Residue replacements in an antibody Fv against a TerB family tellurite resistance protein

The starting design is an antibody Fv modelled against a helical and looped surface of a TerB family tellurite resistance protein. All structures and binding outcomes here are computed, not measured.

Target: MKTQEDIIIDFYQNLGKLFYAIAATDKKVHPAEVTKLQELVEKYWLDVSVIEDVHYKDGANKIVLFFQTLNNEGKLSAKTCFKDFVTYKNENKHLFTDNLKRLIIKTATEMAHAFSGLNKSELIVLAKLDIELKNI

Starting design: VH: DVQLQQSGAELVRPGASVKLSCKASGYGVTEYAIHWVKQTPVHGLEWIGAINMEFGLTAYSQKFKGKATKTADKSSSTAYMELRSLTSEDSAVYYCTIRIRGKIIKDYWGQGTLVTVSS VL: DIVMTQSPKSMSMSVGERVTLSCKASENVGNYLSWYQQKPEQSPKLLIYGASKRYTGVPDRFTGSGSATDFTLTLSSVQAEDLADYYCGQDFSQPKTFGAGTKLELK

Here is the predicted structure of the unmutated complex.
Amino acid sequence: MKTQEDIIIDFYQNLGKLFYAIAATDKKVHPAEVTKLQELVEKYWLDVSVIEDVHYKDGANKIVLFFQTLNNEGKLSAKTCFKDFVTYKNENKHLFTDNLKRLIIKTATEMAHAFSGLNKSELIVLAKLDIELKNI
Amino acid sequence: DVQLQQSGAELVRPGASVKLSCKASGYGVTEYAIHWVKQTPVHGLEWIGAINMEFGLTAYSQKFKGKATKTADKSSSTAYMELRSLTSEDSAVYYCTIRIRGKIIKDYWGQGTLVTVSS
Amino acid sequence: DIVMTQSPKSMSMSVGERVTLSCKASENVGNYLSWYQQKPEQSPKLLIYGASKRYTGVPDRFTGSGSATDFTLTLSSVQAEDLADYYCGQDFSQPKTFGAGTKLELK
């Protein structure tokens, strides 16, 4: 079975997919969006445990790493990355506590606002995210 | 500016529990994690864990799991740490600290709380 | 856990001397390395964050350098008020860990 480290890495990878989906919704990811994600990860994710009582050596910085990998490779669409996150969430519902879901939504919302407010596509993705996290 | 005001010194018996407090003042402080750090001459600075008051998320050093329980009261912007089953090994100065990671880093430490466990 | 090893354990200095303190991490911590100063009966104070960035109000004589596993704090000209314990700490990975410290004393 998966180690605790593997579980945390999978979780961070799928958060990277989610935040990439939000940033790439309306086209190419701007370098300023990478900087914004880094700021948000440092603000909200660096100092908390993803899985209660589990420690991860590399910390939440893997979220940014996986986001950048997706952006640099350019192989997956925003829509595919969002679907992959939803699939992951549905297979791992026990990880998504109420507090963690609120943090995910807060981060996603701030990511979407980073560039002078929300457009329609971003509002739709955030609404879909909210619905999906309530289905846990 | 942020200020962290910690509760006063504690003199306690082995086997007892103690609950330390750390009141944070400043706008938006509940969005950031409050960390607890133990200091002794023998082991130096040891990170105990953290709690985010806004989201209720915690982190613990494995060494302190079961020894320390962190809670928070968001409405009063106060973090708490309960140390249970006290032994002489728990005698230390305990700090709370917050690091605000924005465009400019801001780093604040409480004044420390001395806990003395004596028979 | 990432072990932070500081050297030397202590040193005696005269005012005006150049001081170099070492901090080594057992694993790559990137630049998530901070240096703290602690004087007797006071809380630690942040000096350097991000390996090399001075915290607000820290004098220019303090310089942090290094990355990954090897880090250095340099005082270009030690002043009497710099006599303290100095700690490094990483916050790349939990648990956050600190070095055992270096004590600077007046000769």
């Amino acid at each position: 079975m998966k180690t605790q480290e593997d579980i945390i890495i999978d979780f961070y990878q799928n958060l990277g997919k989610l935040f990439y989906a939000i940033a790439a919704t309306d086209k190419k990811v701007h370098p300023a969006e990478v900087t914004k994600l880094q700021e948000l990860v440092e603000k909200y994710w660096l100092d908390v445990s993803v899985i209660e009582d589990v420690h991860y050596k590399d910390g939440a910085n893997k979220i940014v790493l996986f986001f950048q990998t997706l952006n640099n490779e350019g192989k997956l669409s925003a829509k595919t990355c969002f679907k992959d996150f939803v699939t992951y969430k549905n297979e791992n519902k026990h990880l998504f506590t109420d507090n963690l879901k609120r943090l995910i939504i807060k981060t996603a919302t701030e990511m979407a606002h980073a560039f002078s407010g929300l457009n329609k596509s971003e509002l739709i993705v955030l609404a879909k995210l909210d619905i999906e996290l309530k289905n846990i | 500016d942020v200020q962290l005001q910690q509760s006063g010194a504690e003199l306690v018996r082995p086997g007892a529990s103690v609950k330390l407090s750390c009141k944070a003042s400043g706008y938006g402080v509940t969005e950031y994690a409050i960390h607890w750090v133990k200091q002794t001459p023998v082991h130096g600075l040891e990170w105990i864990g953290a709690i985010n008051m806004e989201f209720g998320l915690t982190a613990y050093s494995q060494k302190f799991k079961g020894k320390a329980t962190k809670t928070a009261d968001k409405s009063s912007s106060t973090a708490y740490m309960e140390l249970r089953s006290l032994t002489s090994e728990d005698s230390a100065v305990y700090y709370c600290t917050i690091r605000i990671r924005g465009k400019i880093i801001k780093d604040y430490w409480g004044q420390g709380t001395l806990v003395t466990v004596s028979s | 856990d990432i072990v932070m090893t500081q050297s030397p354990k202590s040193m005696s200095m005269s005012v005006g001397e150049r001081v170099t303190l070492s901090c080594k991490a057992s694993e790559n911590v990137g630049n998530y390395l901070s240096w703290y100063q602690q004087k007797p009966e006071q809380s630690p104070k942040l000096l350097i964050y991000g390996a090399s960035k001075r915290y607000t109000g820290v004098p220019d004589r303090f310089t942090g350098s290094g990355s990954a596993t090897d880090f250095t704090l340099t005082l270009s000209s030690v002043q009497a008020e710099d006599l303290a314990d100095y700690y490094c700490g990483q916050d790349f990975s939990q648990p956050k860990t600190f070095g055992a410290g270096t004590k600077l004393e007046l000769k």

Numbering is sequential along each chain, and residues without a VH or VL label belong to the target. VH Phe55 and VH Leu57 lie against helices bearing Tyr44 and Leu103. VH His35 and VH Arg101 bond to Asp47, VH Glu31 pairs with Lys43, and VL CDR-L3 runs along the loop containing Lys57. This design is the first baseline.

1. Putting asparagine in place of VH Tyr32, proline in place of VH Met53 and glycine in place of VL Gln94 leaves predicted affinity about level. VH Asn32 only grazes Lys43, where tyrosine packs, and neither residue at VH 53 makes steady contact. VL 94 trades a hydrogen bond with the Asp47 backbone for a backbone bond to His55. The baseline stays.

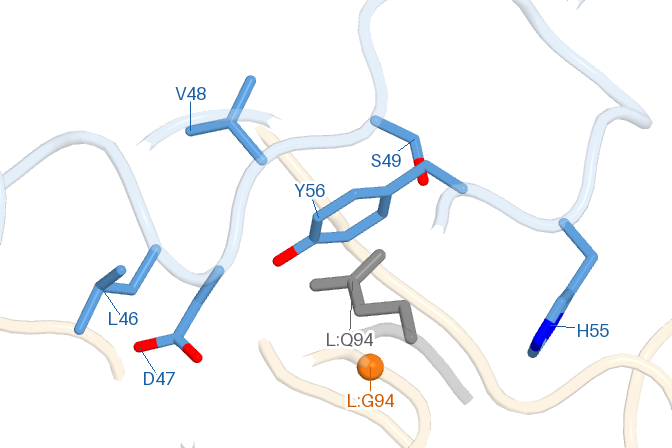
Glycine (orange) in place of VL Gln94 (gray), with target residues including Asp47 and His55 in blue. Throughout, dashed lines are the polar contacts of just the one model drawn; the discussion ignores those that don't recur across predictions.

2. With isoleucine in place of VH Glu54, tryptophan in place of VL Asp91 and aspartate in place of VL Gln94, the affinity prediction is down. VH 54 loses its backbone bond to Arg102, VL 94 leaves Asp47 and only brushes His55 and Tyr56, and VL 91 still has no steady partner. The lost bonds may be responsible, but no replacement is isolated.

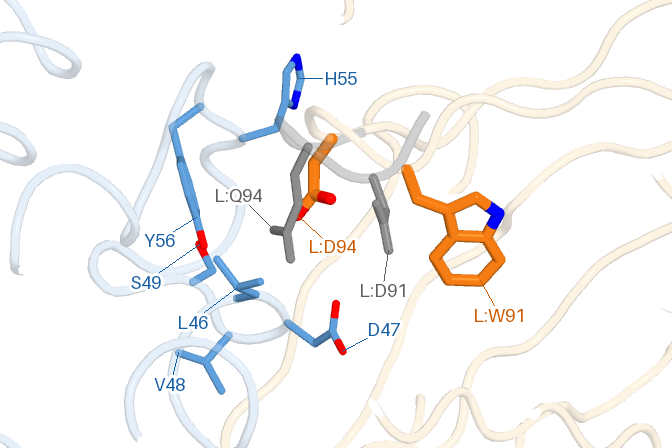
Aspartate in place of VL Gln94 and tryptophan in place of VL Asp91, with Asp47, His55 and Tyr56.

3. The model suggests that glycine in place of VL Ser93 has little effect on recognition. Packing on Lys57 fades, while VL Gln94 gains hydrogen bonds to Ser49 and the Leu46 backbone, which may compensate. Serine is retained.

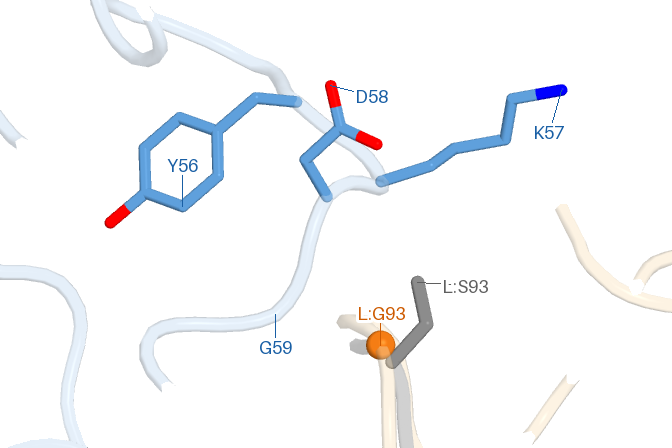
Glycine in place of VL Ser93, with Lys57 and Gly59.

4. With asparagine in place of VL Gln94, predicted binding rises. The bond to the Asp47 backbone gives way to a backbone bond with His55. The shorter amide may fit this loop better, since glycine makes the same bond in design 1 without an overall gain. This design becomes the baseline.

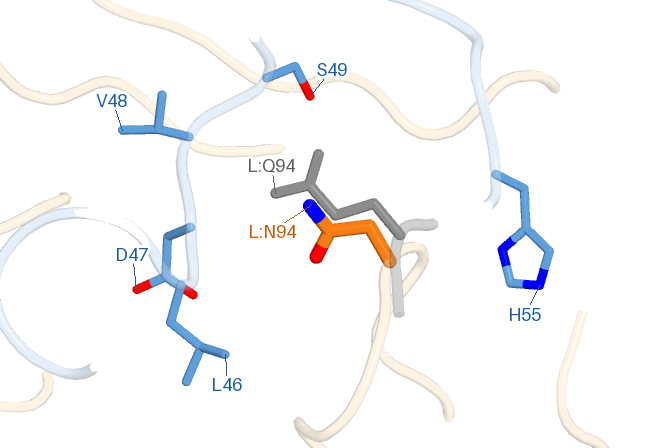
Asparagine in place of VL Gln94, with Asp47 and His55.

5. Tyrosines in place of VH Glu31, VH Phe55 and VL Asn94 sharply lower predicted affinity. The original residues supply the Lys43 salt bridge, helix packing and the His55 bond, respectively. The variant cannot be placed reliably, so its contacts offer no explanation.

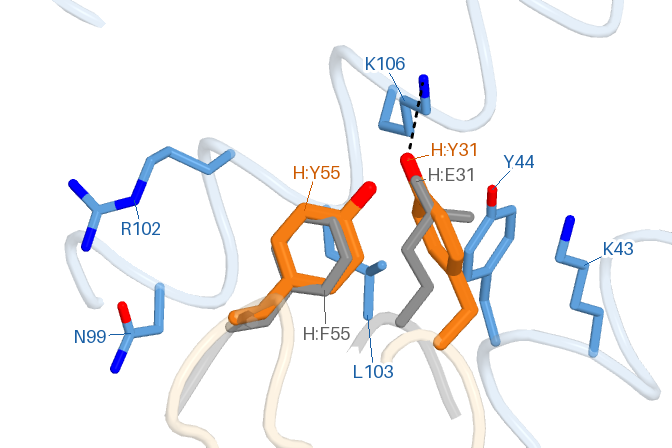
Tyrosines in place of VH Phe55 and VH Glu31, with Lys43, Tyr44 and Leu103.

6. With tyrosine in place of VH Arg101, modelled engagement of the target wanes. The ring still packs on Glu42, but the Asp47 salt bridge and a hydrogen bond to the Glu42 backbone disappear. This acidic patch seems to suit a long, positively charged hydrogen-bond donor.

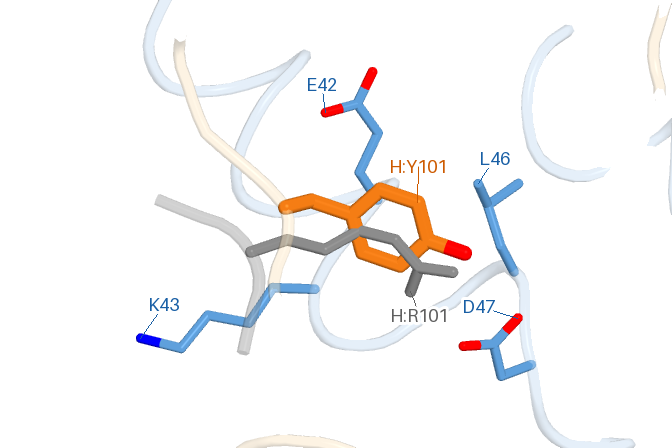
Tyrosine in place of VH Arg101, with Glu42 and Asp47.

7. When glycine goes in place of VL Asn94, predicted affinity falls. A backbone bond to Tyr56 succeeds the one to His55, and VH Ala33 and VH Leu57 gain packing. These contacts do not explain the decline, although glycine may loosen CDR-L3.

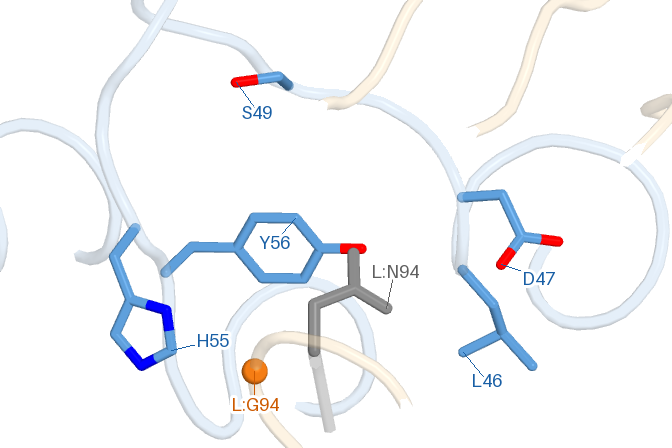
Glycine in place of VL Asn94, with His55 and Tyr56.

8. For glutamine in place of VH Glu31, the affinity prediction is essentially flat. The neutral amide packs on Lys43 and hydrogen-bonds to it, apparently making up for the lost salt bridge. Glutamate stays in the baseline.

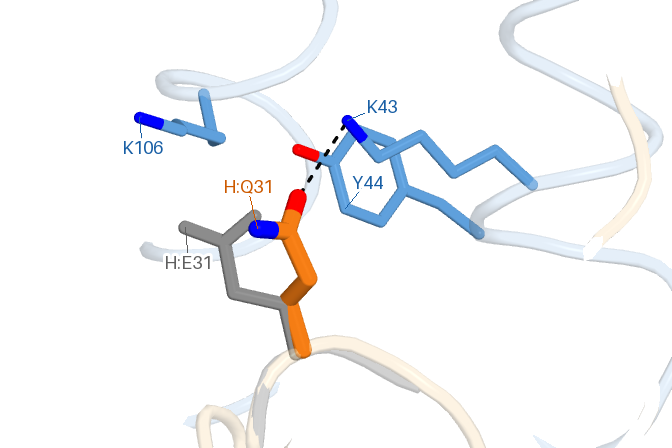
Glutamine in place of VH Glu31, with Lys43, Tyr44 and Lys106.

9. The model suggests that arginine in place of VH Tyr32 hinders recognition. It still packs on Lys43 but brings two positive charges together. VH Glu31 gains packing on Tyr44, while VH His35 loses its bond to Asp47. Repulsion and that lost bond are plausible causes.

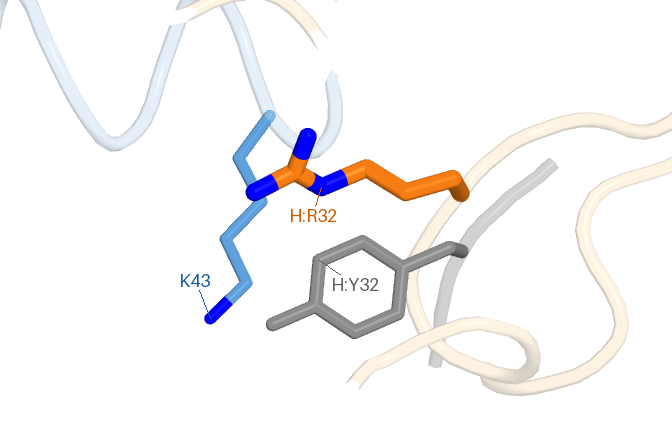
Arginine in place of VH Tyr32, with Lys43.

10. With leucine in place of VH Arg101, predicted binding falls. Leucine packs on Glu42 and Lys43 but, like tyrosine, makes neither of arginine's polar bonds. Packing alone appears insufficient at this CDR-H3 position.

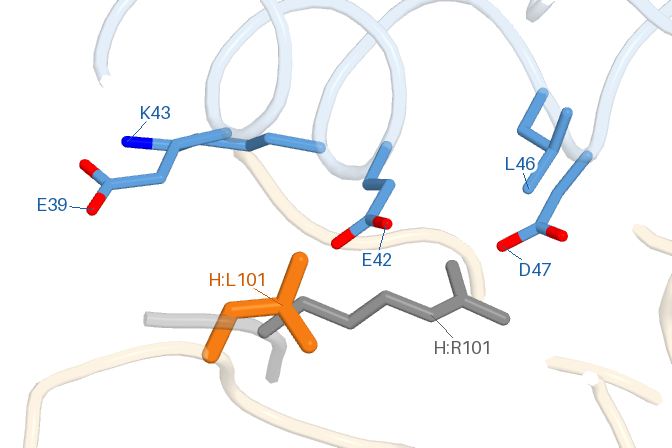
Leucine in place of VH Arg101, with Glu42, Lys43 and Asp47.

11. Glutamine in place of VH Phe55 lowers predicted affinity. Phenylalanine packs on Tyr44, Arg102, Leu103 and Lys106 and makes a backbone bond to Asn99. The variant adopts another pose, with glutamine against Asp58 and bonded to the Ala60 backbone. The nonpolar ring probably helps anchor the original orientation.

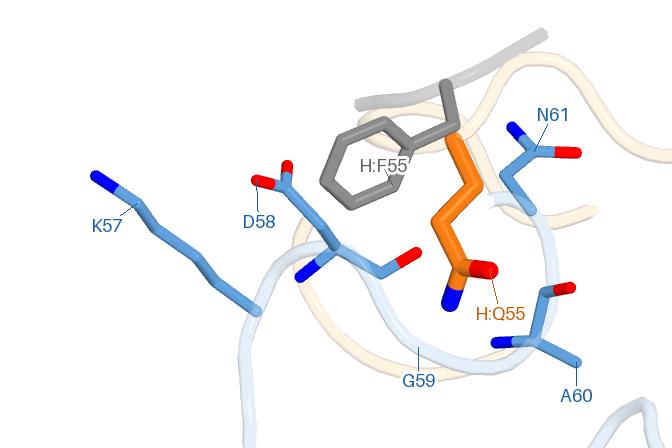
Glutamine in place of VH Phe55, with Asp58 and Ala60 and the old binder laid onto the new pose.

12. With proline in place of VH Leu57, modelled engagement weakens greatly. Leucine packs on Val48, Asn99 and Leu103, whereas proline makes no steady contact. It probably leaves this largely hydrophobic patch uncovered and may also distort CDR-H2.

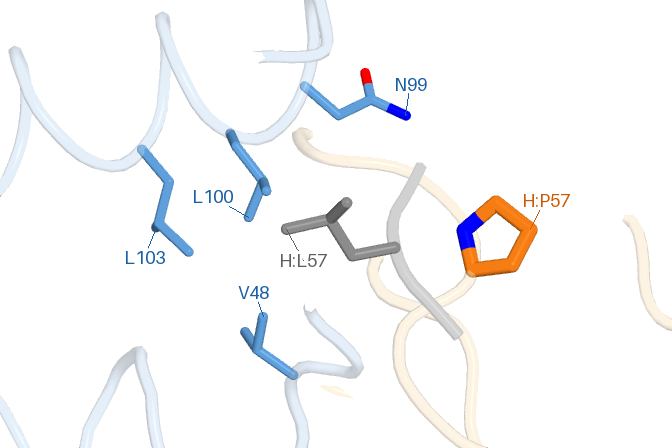
Proline in place of VH Leu57, with Val48, Asn99 and Leu103.

13. Putting asparagine in place of VH Tyr32, aspartate in place of VH Gly56 and serine in place of VH Thr58 raises predicted affinity. VH Asn32 grazes Lys43, VH Asp56 brushes Asn99 and Arg102, and VH Ser58 keeps the backbone bond with Ser49. VH Ala33 and VH Ala59 gain packing on Asp47, and VH Leu57 on Leu100. Closer seating may outweigh two losses, the VH Phe55 bond to Asn99 and the VH Arg101 salt bridge. No replacement can be credited alone, and all three enter the baseline.

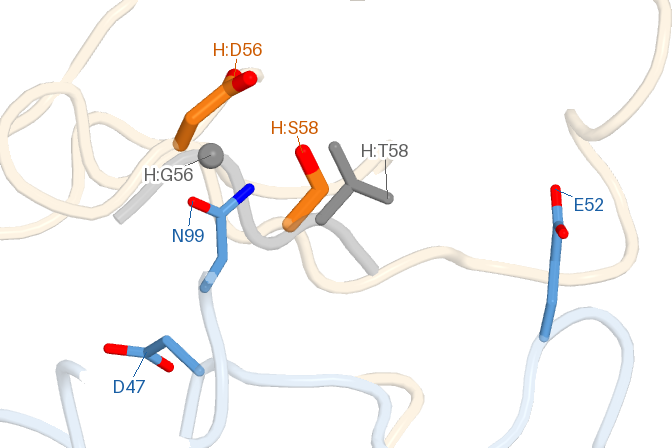
Serine in place of VH Thr58 and aspartate in place of VH Gly56, with Asp47, Glu52 and Asn99.

14. With arginine in place of VH Asn32, threonine in place of VH Ser58 and tyrosine in place of VL Phe92, the affinity prediction is far down. VH Arg32 brings its charge beside Lys43, VH 58 loses the Ser49 bond, and VL Tyr92 packs on Lys57 as well as Asp58. The VH Arg101 salt bridge returns, but the VH His35 bond and some CDR-H2 packing go. Repulsion may contribute, as in design 9.

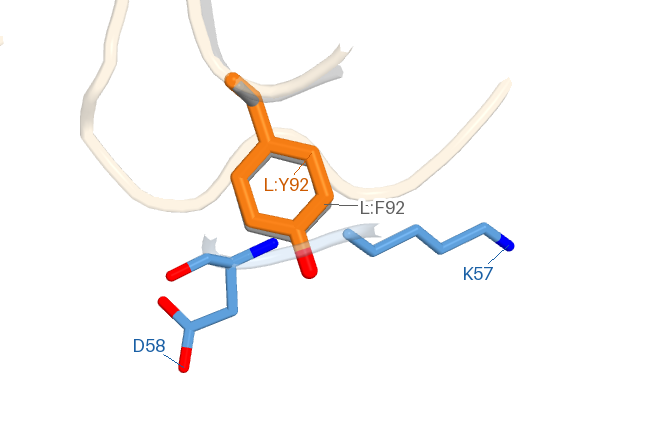
Tyrosine in place of VL Phe92, with Lys57 and Asp58 and the old binder laid onto the new pose.

15. The model suggests that leucine in place of VL Phe92 enhances recognition. Packing shifts from Asp58 to Asn61, while VH Lys65 stops packing on Asp53 but keeps its salt bridge. The smaller side chain may fit this polar loop more easily than a ring. This design becomes the baseline.

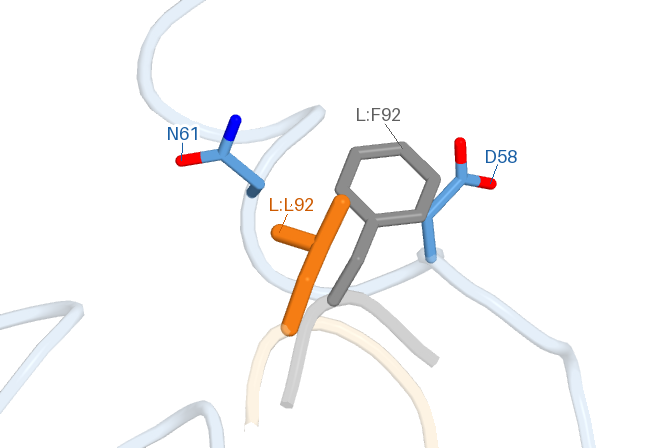
Leucine in place of VL Phe92, with Asp58 and Asn61.

16. With tyrosine in place of VH Ala50, predicted binding falls. Alanine has no steady contact, whereas the ring packs on Asp47 and appears to displace VH Ala33 and VH His35 from it. New bonds from VH Glu31 to Lys106 and VH Asp56 to Asn99 seem not to compensate, and VH Glu31 also nears the like charge of Glu110.

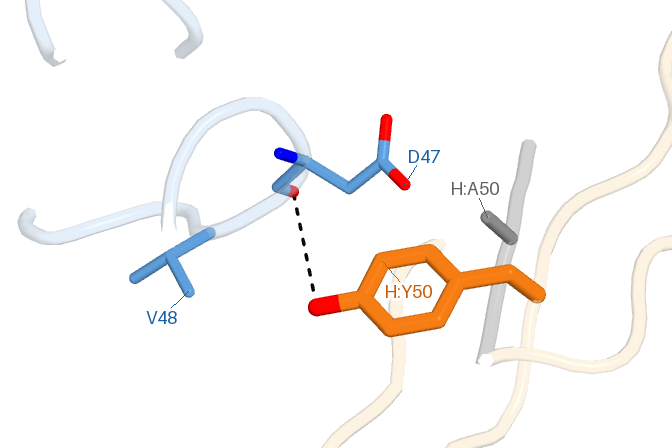
Tyrosine in place of VH Ala50, with Asp47 and Val48.

17. Aspartate in place of VH Phe55, tryptophan in place of VH Arg101 and tyrosine in place of VL Glu27 sharply lower predicted affinity. They remove the side chains that pack on the helices, bond to the Glu42 backbone and pair with Lys57. No reliable pose emerges, so the loss cannot be apportioned.

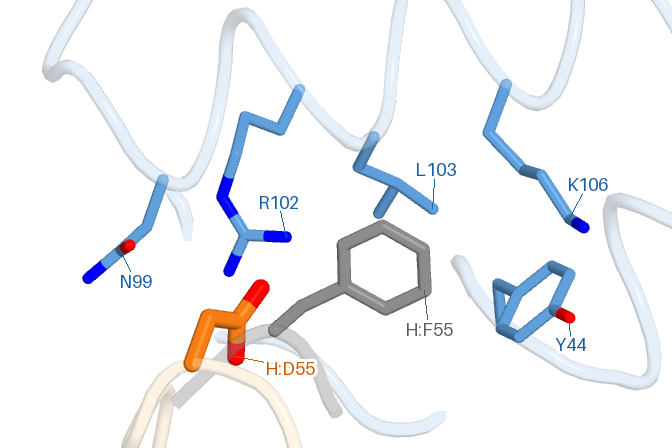
Aspartate in place of VH Phe55, laid onto the earlier design's pose, with Tyr44, Arg102, Leu103 and Lys106.

Design 15 is the best overall, with a confidently modelled interface and far better predicted binding than the start. It carries VH Asn32, Asp56 and Ser58, and VL Leu92 and Asn94.

Final design: VH: DVQLQQSGAELVRPGASVKLSCKASGYGVTENAIHWVKQTPVHGLEWIGAINMEFDLSAYSQKFKGKATKTADKSSSTAYMELRSLTSEDSAVYYCTIRIRGKIIKDYWGQGTLVTVSS VL: DIVMTQSPKSMSMSVGERVTLSCKASENVGNYLSWYQQKPEQSPKLLIYGASKRYTGVPDRFTGSGSATDFTLTLSSVQAEDLADYYCGQDLSNPKTFGAGTKLELK

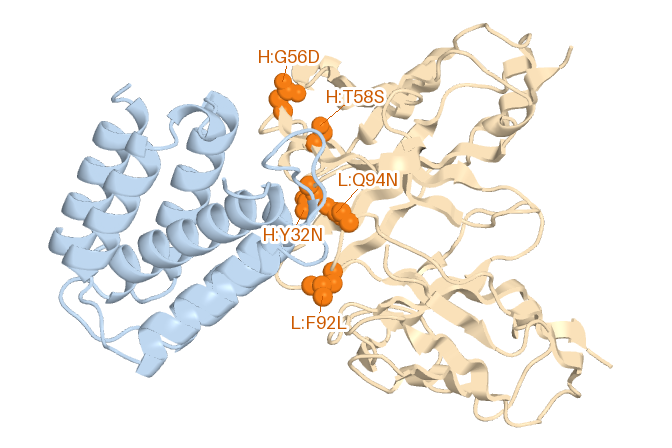
The final complex, with the target pale blue, the binder pale orange and side chains that differ from the start as orange spheres.

The predictions favor a binder with hydrophobic anchors in CDR-H2: phenylalanine at VH 55 against Tyr44 and Leu103, and leucine at VH 57 against Val48, Leu100 and Leu103. They favor arginine at VH 101, whose bond to the Glu42 backbone persists even when its salt bridge does not. Around Asp47, they favor small residues at VH 33, 50 and 59, leaving room for VH His35 to hydrogen-bond and VL Lys96 to form a salt bridge. In CDR-L3, they favor leucine at VL 92 and asparagine at VL 94, which finally bonds to the Leu46 backbone. Either glutamate or glutamine serves at VH 31. They disfavor positive charge at VH 32 beside Lys43, bulk at VH 50, glutamine at VH 55, proline at VH 57, glycine at VL 94, and trading VH Arg101 for a side chain that only packs.